# Shaping a nanobody against a bacterial DUF503 protein

The target is a bacterial DUF503 domain-containing protein, and the binder is a nanobody of 115 residues. All structures and outcomes described here are computed, and none comes from a binding assay.

Target sequence: MIIGVLTLDFFLAYSHSLKEKRRFINSFIGRIQHRFNVSVSEVDFQDSWQRARIAVALVNSEGSMVRQVMDKILAEANDYPEAVLSGHKLDLY

Starting nanobody: QVQLVESGGGLVQAGGSLRLSCAASGFTTEPQLMAWYRQAPGKEREWVAAIVVSNDKTKYADSVKGRFTISRDNAKNTVYLQMNSLKPEDTAVYYCYVIDYPDYWGQGTQVTVSA

Structure prediction before any mutation:
Amino acid sequence: MIIGVLTLDFFLAYSHSLKEKRRFINSFIGRIQHRFNVSVSEVDFQDSWQRARIAVALVNSEGSMVRQVMDKILAEANDYPEAVLSGHKLDLY
Amino acid sequence: QVQLVESGGGLVQAGGSLRLSCAASGFTTEPQLMAWYRQAPGKEREWVAAIVVSNDKTKYADSVKGRFTISRDNAKNTVYLQMNSLKPEDTAVYYCYVIDYPDYWGQGTQVTVSA
Repeated sequence: MIIGVLTLDFFLAYSHSLKEKRRFINSFIGRIQHRFNVSVSEVDFQDSWQRARIAVALVNSEGSMVRQVMDKILAEANDYPEAVLSGHKLDLY
Repeated sequence: QVQLVESGGGLVQAGGSLRLSCAASGFTTEPQLMAWYRQAPGKEREWVAAIVVSNDKTKYADSVKGRFTISRDNAKNTVYLQMNSLKPEDTAVYYCYVIDYPDYWGQGTQVTVSA
């Protein structure tokens, strides 16, 4: 059993309020959940309108499948409009 | 102690250029992102430009694209904003912004562009 956790740090260049941040968070999480069979949530910086930390979790019997899915999600995060991926980390358990 | 020190602001005629600097010190780890914001009198603070430290990827607000260039010197933890073709509407206090685990703001430097 392999558990993957991808942590994504975003800088929200155009956000001026928690409401605008919430719009980004809902859009990103919704897109990832629609396209991938993963658990995804905002996990830090809830009080900041400029920053978001989102975690993505996936369990699979094969670490290669976990890496493949997480690489696709990371590519989505890197290319997402109106947010800048400022950092990321993948942990396998 | 983390400190951000902006410099390079001043008075310049429209069409002129200025280069802003922000020296960052006191970090125990490498910052994730460095950016510039600005605030004109009576207006909300707005983002201008950002650079991702790990790969030097840059992004600009539409209002400054093609005129402003963000860059950094990794060895000195210094971020720069080269401002060309300045307009009166660029008049503002310019703030350095740095992301590590807590984020940090500079005290700001005044840029005034006369007609």

Residues are numbered sequentially along each chain, not by an antibody numbering scheme.

The starting design lies against a patch made mostly of strands. Binder residues L33, Y37, W47, A50, Y97 and I99 gather around target F11, and W47 also reaches target loop residues A13 and Y14. In CDR1, Q32 hydrogen-bonds to target D9 and S86. In CDR2, V52 rests on target S86 and K59 on target V84, while CDR3 runs past target R51 and F45.

Each mutant is built on the best design so far, called the reference, and compared with it. Mutations always refer to binder residues.

## 1. Y97L + D100S + Y101E

All three positions lie in CDR3. Y97 packs against target F11, D100 and Y101 make backbone hydrogen bonds to target R51, and Y101 also leans on target F45.

The mutant is predicted to bind more tightly than the start, and it becomes the reference. L97 keeps the F11 contact and S100 the backbone bond. E101 gives up the tyrosine's contacts for a salt bridge with target R53. Elsewhere, binder L33 gains target V84 and binder A50 loses F11. The new charge pair is a plausible source of the gain, though its share cannot be separated.

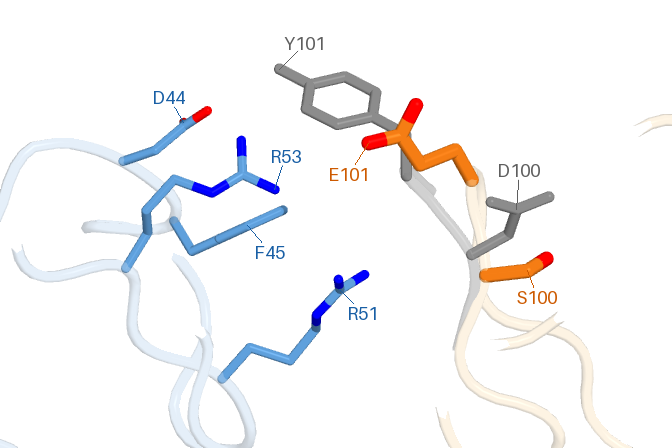
Y101E and D100S near target D44, F45, R51 and R53, with old side chains in gray, new ones in orange and target residues in blue. Throughout, dashed lines are the polar contacts of just the one model drawn; a bond that most other predictions lack is treated as absent in the text.

## 2. Q32L

Q32, in CDR1, both hydrogen-bonds to and packs against target D9 and S86.

The prediction is a probable wash, so the reference stays. L32 touches D9 but cannot form side-chain hydrogen bonds. Those bonds apparently bring little net benefit here, perhaps because exposed polar groups bond about as well with water.

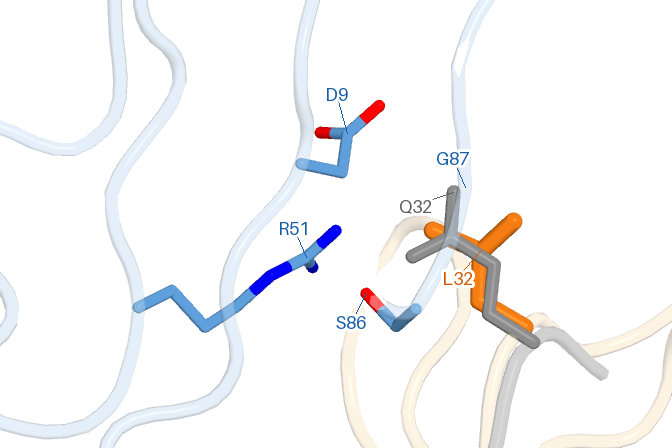
Q32L beside target D9, R51, S86 and G87.

## 3. Q32L + K59L + L97K + I99E

Q32 bonds to target D9 and S86. K59 lies on target V84 and hydrogen-bonds to the backbone of target P81. L97 and I99 both touch target F11, and I99 also meets target R51.

Swapped into the reference, these changes are predicted to boost binding, and all four are carried forward. E99 packs against R51 and forms a salt bridge with it. L59 keeps the V84 contact, L32 rests on D9, and K97 has no lasting partner on the target.

The surroundings shift as well. Binder Y37 moves from F11 to target Q50, A50 regains F11, L33 leaves V84, K57 loses a bond to the backbone of target N78, and E101 comes close to the like-charged target D44. An acid facing R51 and a nonpolar side chain on V84 both make chemical sense, but neither is tested alone here.

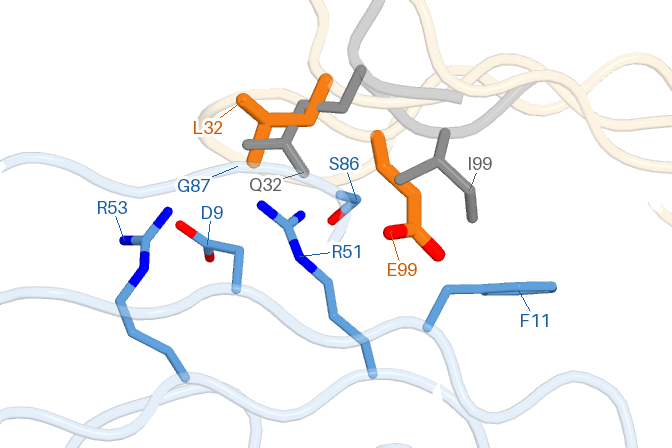
Q32L and I99E with target D9, F11, R51, R53, S86 and G87.

## 4. A50D

A50, in CDR2, sets its methyl group against the ring of target F11.

Introducing A50D is expected to lower binding sharply, and the mutation is dropped. The model no longer places the nanobody with confidence. A carboxylate pressed against a phenyl ring would shed water without gaining a partner, which probably explains the loss.

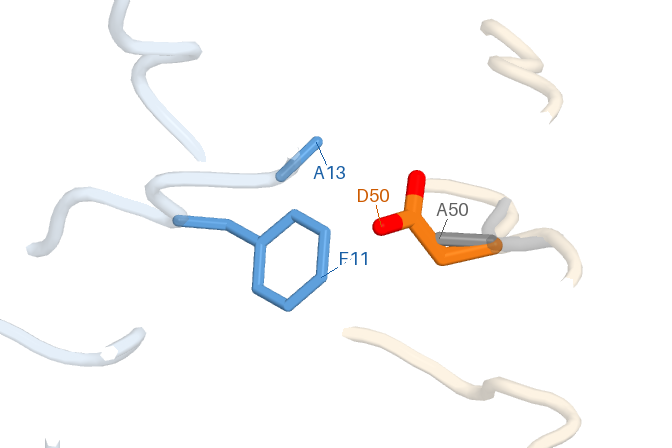
A50D laid onto the reference pose, next to target F11 and A13.

## 5. A50G + S54P + E99Y + E101R

A50 touches target F11, and S54 in CDR2 grazes target S86. E99 pairs with target R51, while E101 pairs with target R53 and sits near target D44.

This binder is predicted to be far looser than the reference and is set aside. It has no reliable docked arrangement, so the reasons are conjecture. Both glutamates lose their charge pairing, and an arginine arrives beside the target's own arginines. Glycine also removes the methyl group on F11, and proline may distort CDR2.

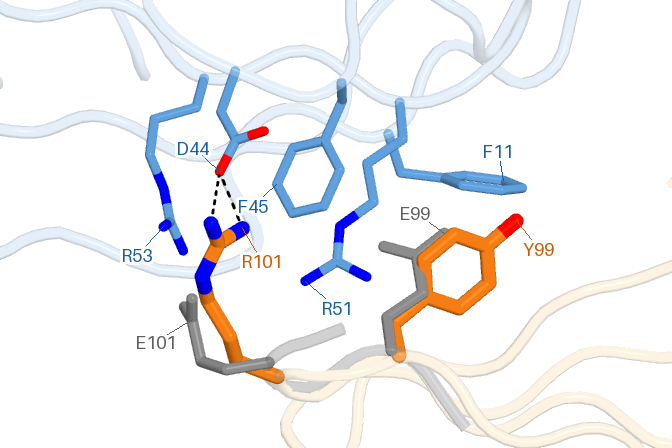
E101R and E99Y with target F11, D44, F45, R51 and R53.

## 6. L32D + S54T + L59E

L32 rests on target D9, S54 brushes target S86, and L59 covers target V84.

The computed result is a probable large impairment, and the reference is kept. No convincing complex emerges. Each new acid has an awkward neighbor, since D32 would face another aspartate and E59 a nonpolar valine. Either could be costly, and the effect of T54 is unknown.

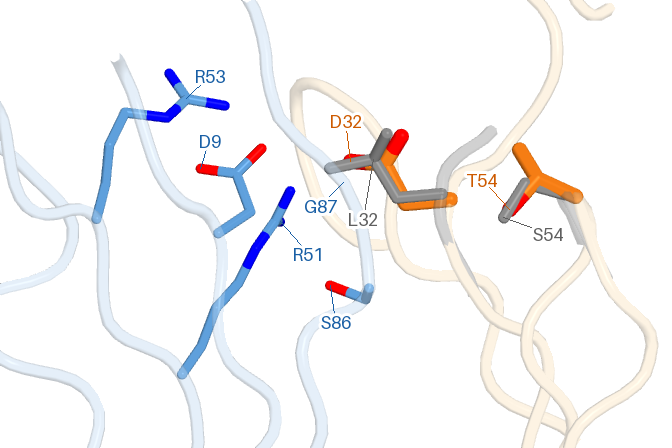
L32D and S54T near target D9, R51, R53, S86 and G87.

## 7. L32E

Here only L32, which packs against target D9, is replaced.

Placed in the reference, the change is predicted to impair binding and is not retained. E32 still touches D9 and even forms a salt bridge with target R51, but its negative charge now lies close to that of D9. Repulsion and desolvation seem to outweigh the new pair. A salt bridge has to be judged together with the other charges around it.

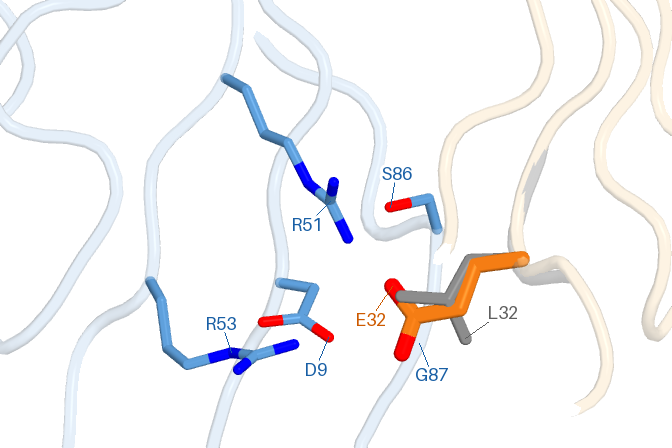
L32E among target D9, R51, R53, S86 and G87.

## 8. L59D

L59 makes a hydrophobic contact with target V84 from the end of CDR2.

Introducing L59D is expected to weaken binding greatly, so leucine stays. D59 hardly reaches the valine. Leucine, and the lysine before it, both offer a stretch of hydrocarbon to V84, whereas aspartate is short and charged. That difference probably accounts for the loss, and it suggests that L59E contributes to the result of mutant 6.

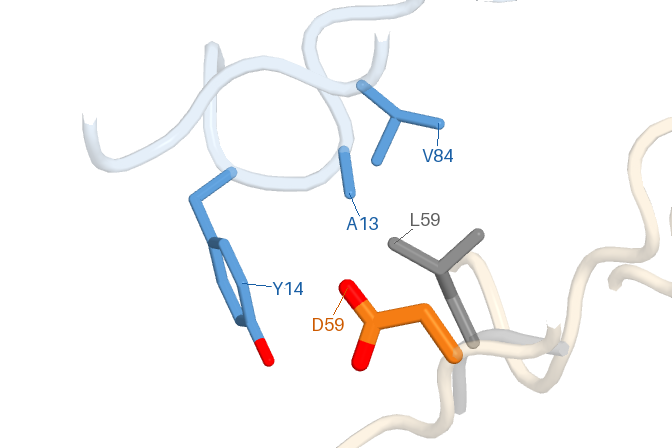
L59D beside target A13, Y14 and V84.

## 9. L32I + A50T + K57R + E99N

L32 meets target D9 and A50 meets target F11. K57, in CDR2, only skims target V84, and E99 is paired with target R51.

The mutant is predicted to bind far more loosely than the reference and is discarded. Its position on the target is uncertain. Although L32I and K57R look conservative, threonine adds bulk and a hydroxyl next to F11, and asparagine cannot keep the salt bridge. The blame cannot be divided among them.

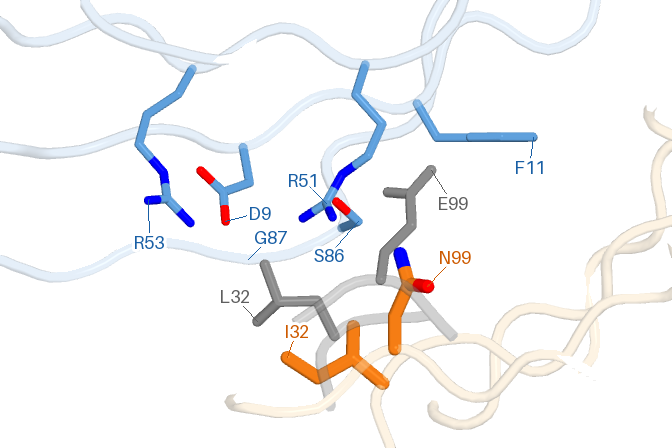
L32I and E99N with target D9, F11, R51, R53, S86 and G87.

## 10. L32T + L33Q + L59W + E99Q

L32 lies on target D9, and its CDR1 neighbor L33 spans target F11 and S86. L59 sits on target V84, and E99 pairs with target R51.

The prediction is a severe impairment, and none of the four is kept. The model settles on no trustworthy binding mode. Q33 would bring a polar amide to F11, Q99 removes the charge opposite R51, and tryptophan may be too bulky at V84, so several causes are possible.

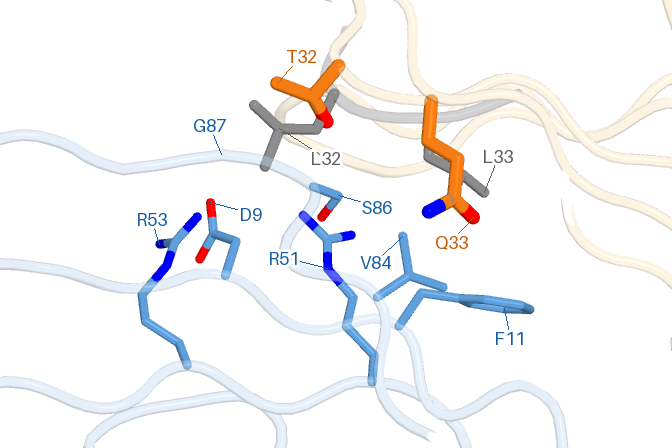
L32T and L33Q near target D9, F11, R51, R53, V84, S86 and G87.

## 11. V52L + S54P + L59E + S100T

In CDR2, V52 packs against target S86, S54 just reaches it, and L59 contacts target V84. S100 bonds through its backbone to target R51.

Together these changes are predicted to impair binding heavily, leaving the reference as it is. The docking is again unreliable. An acid at position 59 is a reasonable suspect given L59D, although proline could also alter the loop.

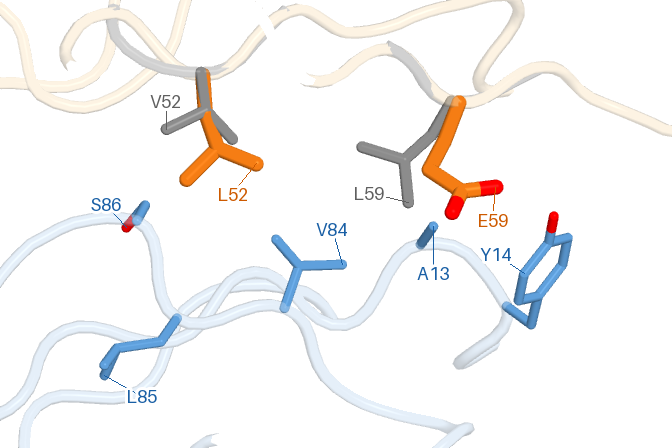
V52L and L59E laid onto the reference pose, with target A13, Y14, V84, L85 and S86.

## 12. L33R

L33 belongs to the nonpolar cluster around target F11 and also touches target S86.

Introducing L33R is expected to reduce binding drastically, and it is rejected. No dependable complex is found. Arginine can stack on an aromatic ring, but this spot probably lacks room for its length and a partner for its charge. As with A50D, a single charged substitution beside F11 is enough to unsettle the modelled interface.

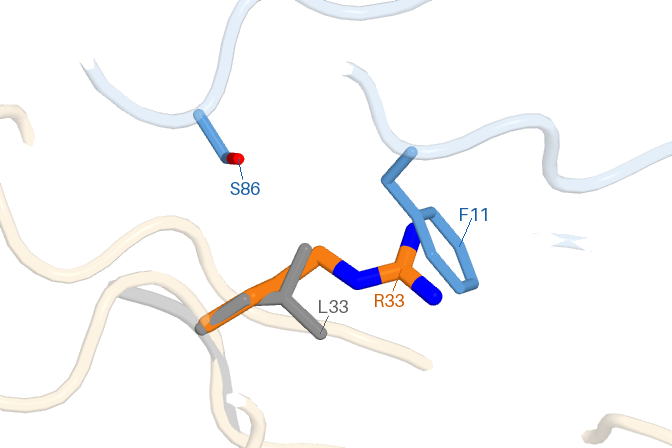
L33R laid onto the reference pose, against target F11 and S86.

## 13. L32M + L33F + E101P + D103A

L32 touches target D9, and L33 touches target F11 and S86. In CDR3, E101 forms a salt bridge with target R53 and D103 forms one with target R51.

The binder is predicted to be much looser than the reference and goes no further. The model cannot dock it with any certainty. Removing both acids may be responsible, but phenylalanine could also crowd F11, and proline could reshape CDR3.

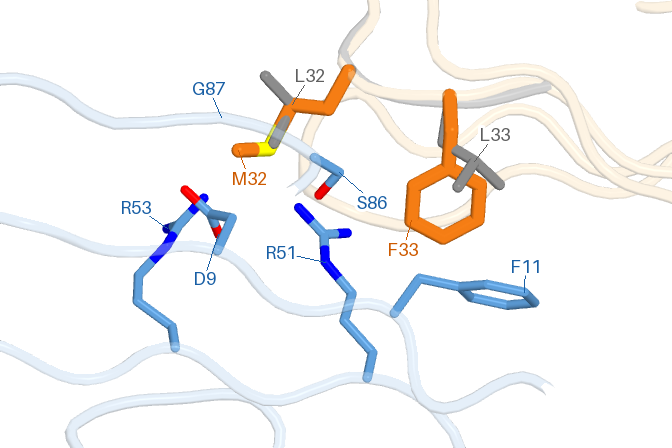
L32M and L33F laid onto the reference pose, near target D9, F11, R51, R53, S86 and G87.

## 14. P102S

P102 sits between the CDR3 acids E101 and D103 and makes only glancing contact with target R51.

The prediction is a probable improvement, and the mutant becomes the reference. S102 makes a backbone hydrogen bond to R51. Binder K57 now packs against target V84, and binder E101 is no longer close to target D44. Releasing the proline's constraint probably lets the loop fit around the arginine more comfortably, so the benefit may come more from the main chain than from the serine hydroxyl.

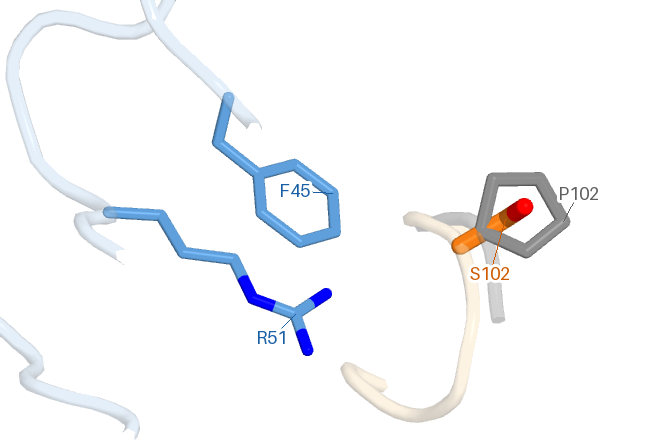
P102S beside target F45 and R51.

## 15. L32F + S54I + D103S

In the new reference, L32 packs against both target D9 and S86. S54 lightly touches S86, and D103 pairs with target R51.

Swapped in, the three changes are predicted to damage binding badly, and they are not adopted. The binding mode becomes uncertain. D103S removes a salt bridge, while F32 and I54 add bulk near S86, and either effect could matter.

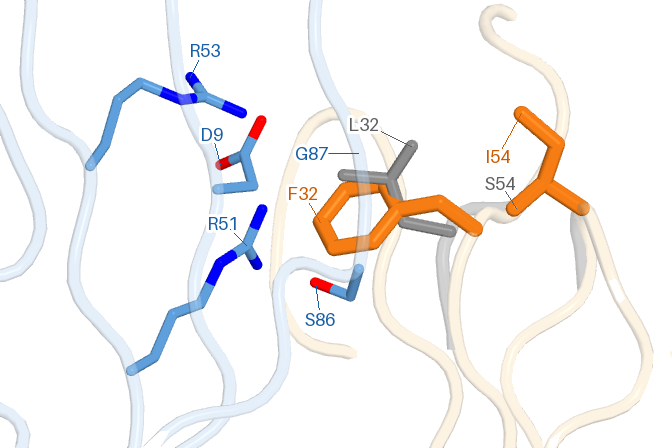
L32F and S54I near target D9, R51, R53, S86 and G87.

## 16. L32Q + E99I + S102G + D103E

L32 lies on target D9 and S86. The other three residues hold target R51, E99 and D103 by salt bridges and S102 by its backbone.

Introducing this set is expected to lower binding greatly, so the reference stands. Q32 recovers its hydrogen bond to D9, I99 packs against target F11 and R51, and binder V52 gains target V84. E103 preserves a salt bridge, but the one from position 99 is gone and G102 scarcely meets R51. Since glutamine and leucine perform alike in mutant 2, the loss of these modelled contacts with R51 is the likelier cause.

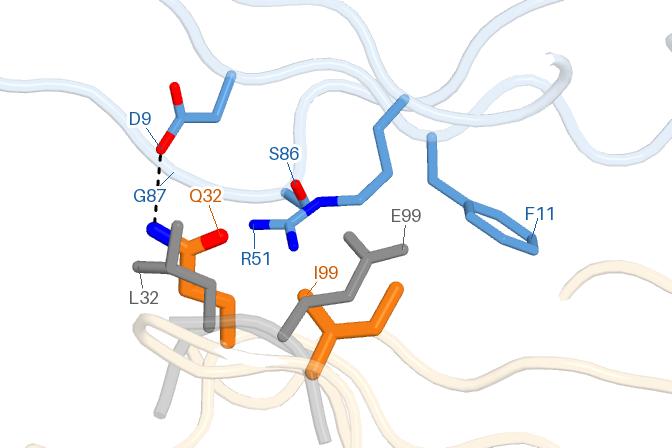
L32Q and E99I with target D9, F11, R51, S86 and G87.

## 17. L32K + V52L + S54R + E99D

L32 contacts target D9 and S86, V52 rests on S86, and S54 is at the edge of the same serine. E99 pairs with target R51.

The mutant is predicted to be looser than the reference and is not kept. L52 extends to target V84, though binder K57 loses it, and R54 hydrogen-bonds to the backbone of target L85. K32 keeps the leucine's contacts but approaches the like-charged target R53. D99 touches R51 without a salt bridge, probably because it is shorter than glutamate. The electrostatic costs appear to exceed the value of the added contacts.

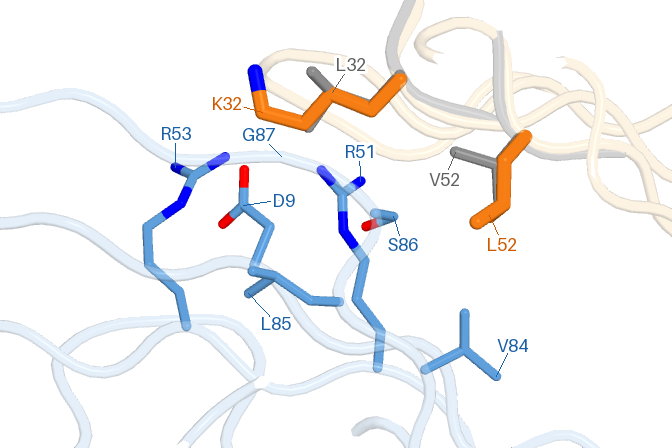
L32K and V52L among target D9, R51, R53, V84, L85, S86 and G87.

## The final design

The best design overall is mutant 14, which carries Q32L + K59L + Y97K + I99E + D100S + Y101E + P102S relative to the start. It is predicted to bind far better than the starting nanobody, and its interface is modelled with confidence.

Final nanobody: QVQLVESGGGLVQAGGSLRLSCAASGFTTEPLLMAWYRQAPGKEREWVAAIVVSNDKTLYADSVKGRFTISRDNAKNTVYLQMNSLKPEDTAVYYCKVESESDYWGQGTQVTVSA

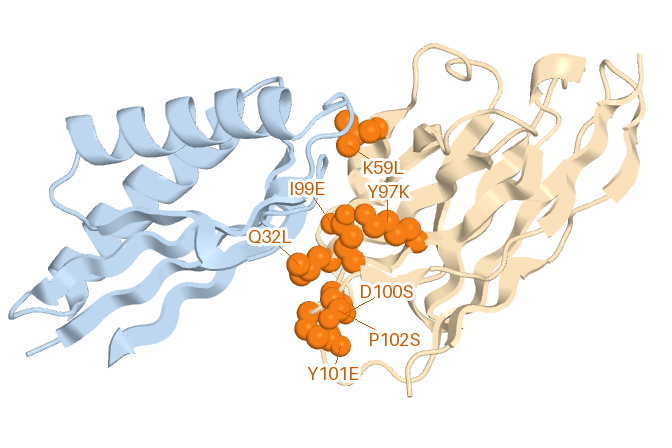
The whole final complex, with the target in pale blue, the binder in pale orange and side chains that differ from the start as orange spheres.

## What this target wants

The predictions favor a snug, nonpolar setting for target F11, supplied by binder L33, W47 and A50. The charged substitutions tried at 33 and 50 are both very costly. Target V84 likewise suits a side chain with hydrocarbon to offer, such as binder L59, supported by the stem of K57. Acids at 59 are best avoided. The framework completes the contact, with Y37 hydrogen-bonding to target Q50 and the Y60 backbone to target Y14.

At target R51, the predictions favor an acidic CDR3, with salt bridges from E99 and D103 and backbone hydrogen bonds from S100 and S102. Serine is preferred to proline at 102. Every mutant that replaces E99 fares worse, although always in company with other mutations. E101 pairs with target R53 when first introduced, but it is not among the main contacts of the final model.

Near target D9 and S86, the predictions favor modest, uncharged side chains such as binder L32 and V52. Position 32 lies within reach of both target D9 and the target arginines, so a charge of either sign risks repulsion. Acids are best placed in CDR3 facing R51, and away from F11, V84 and D9.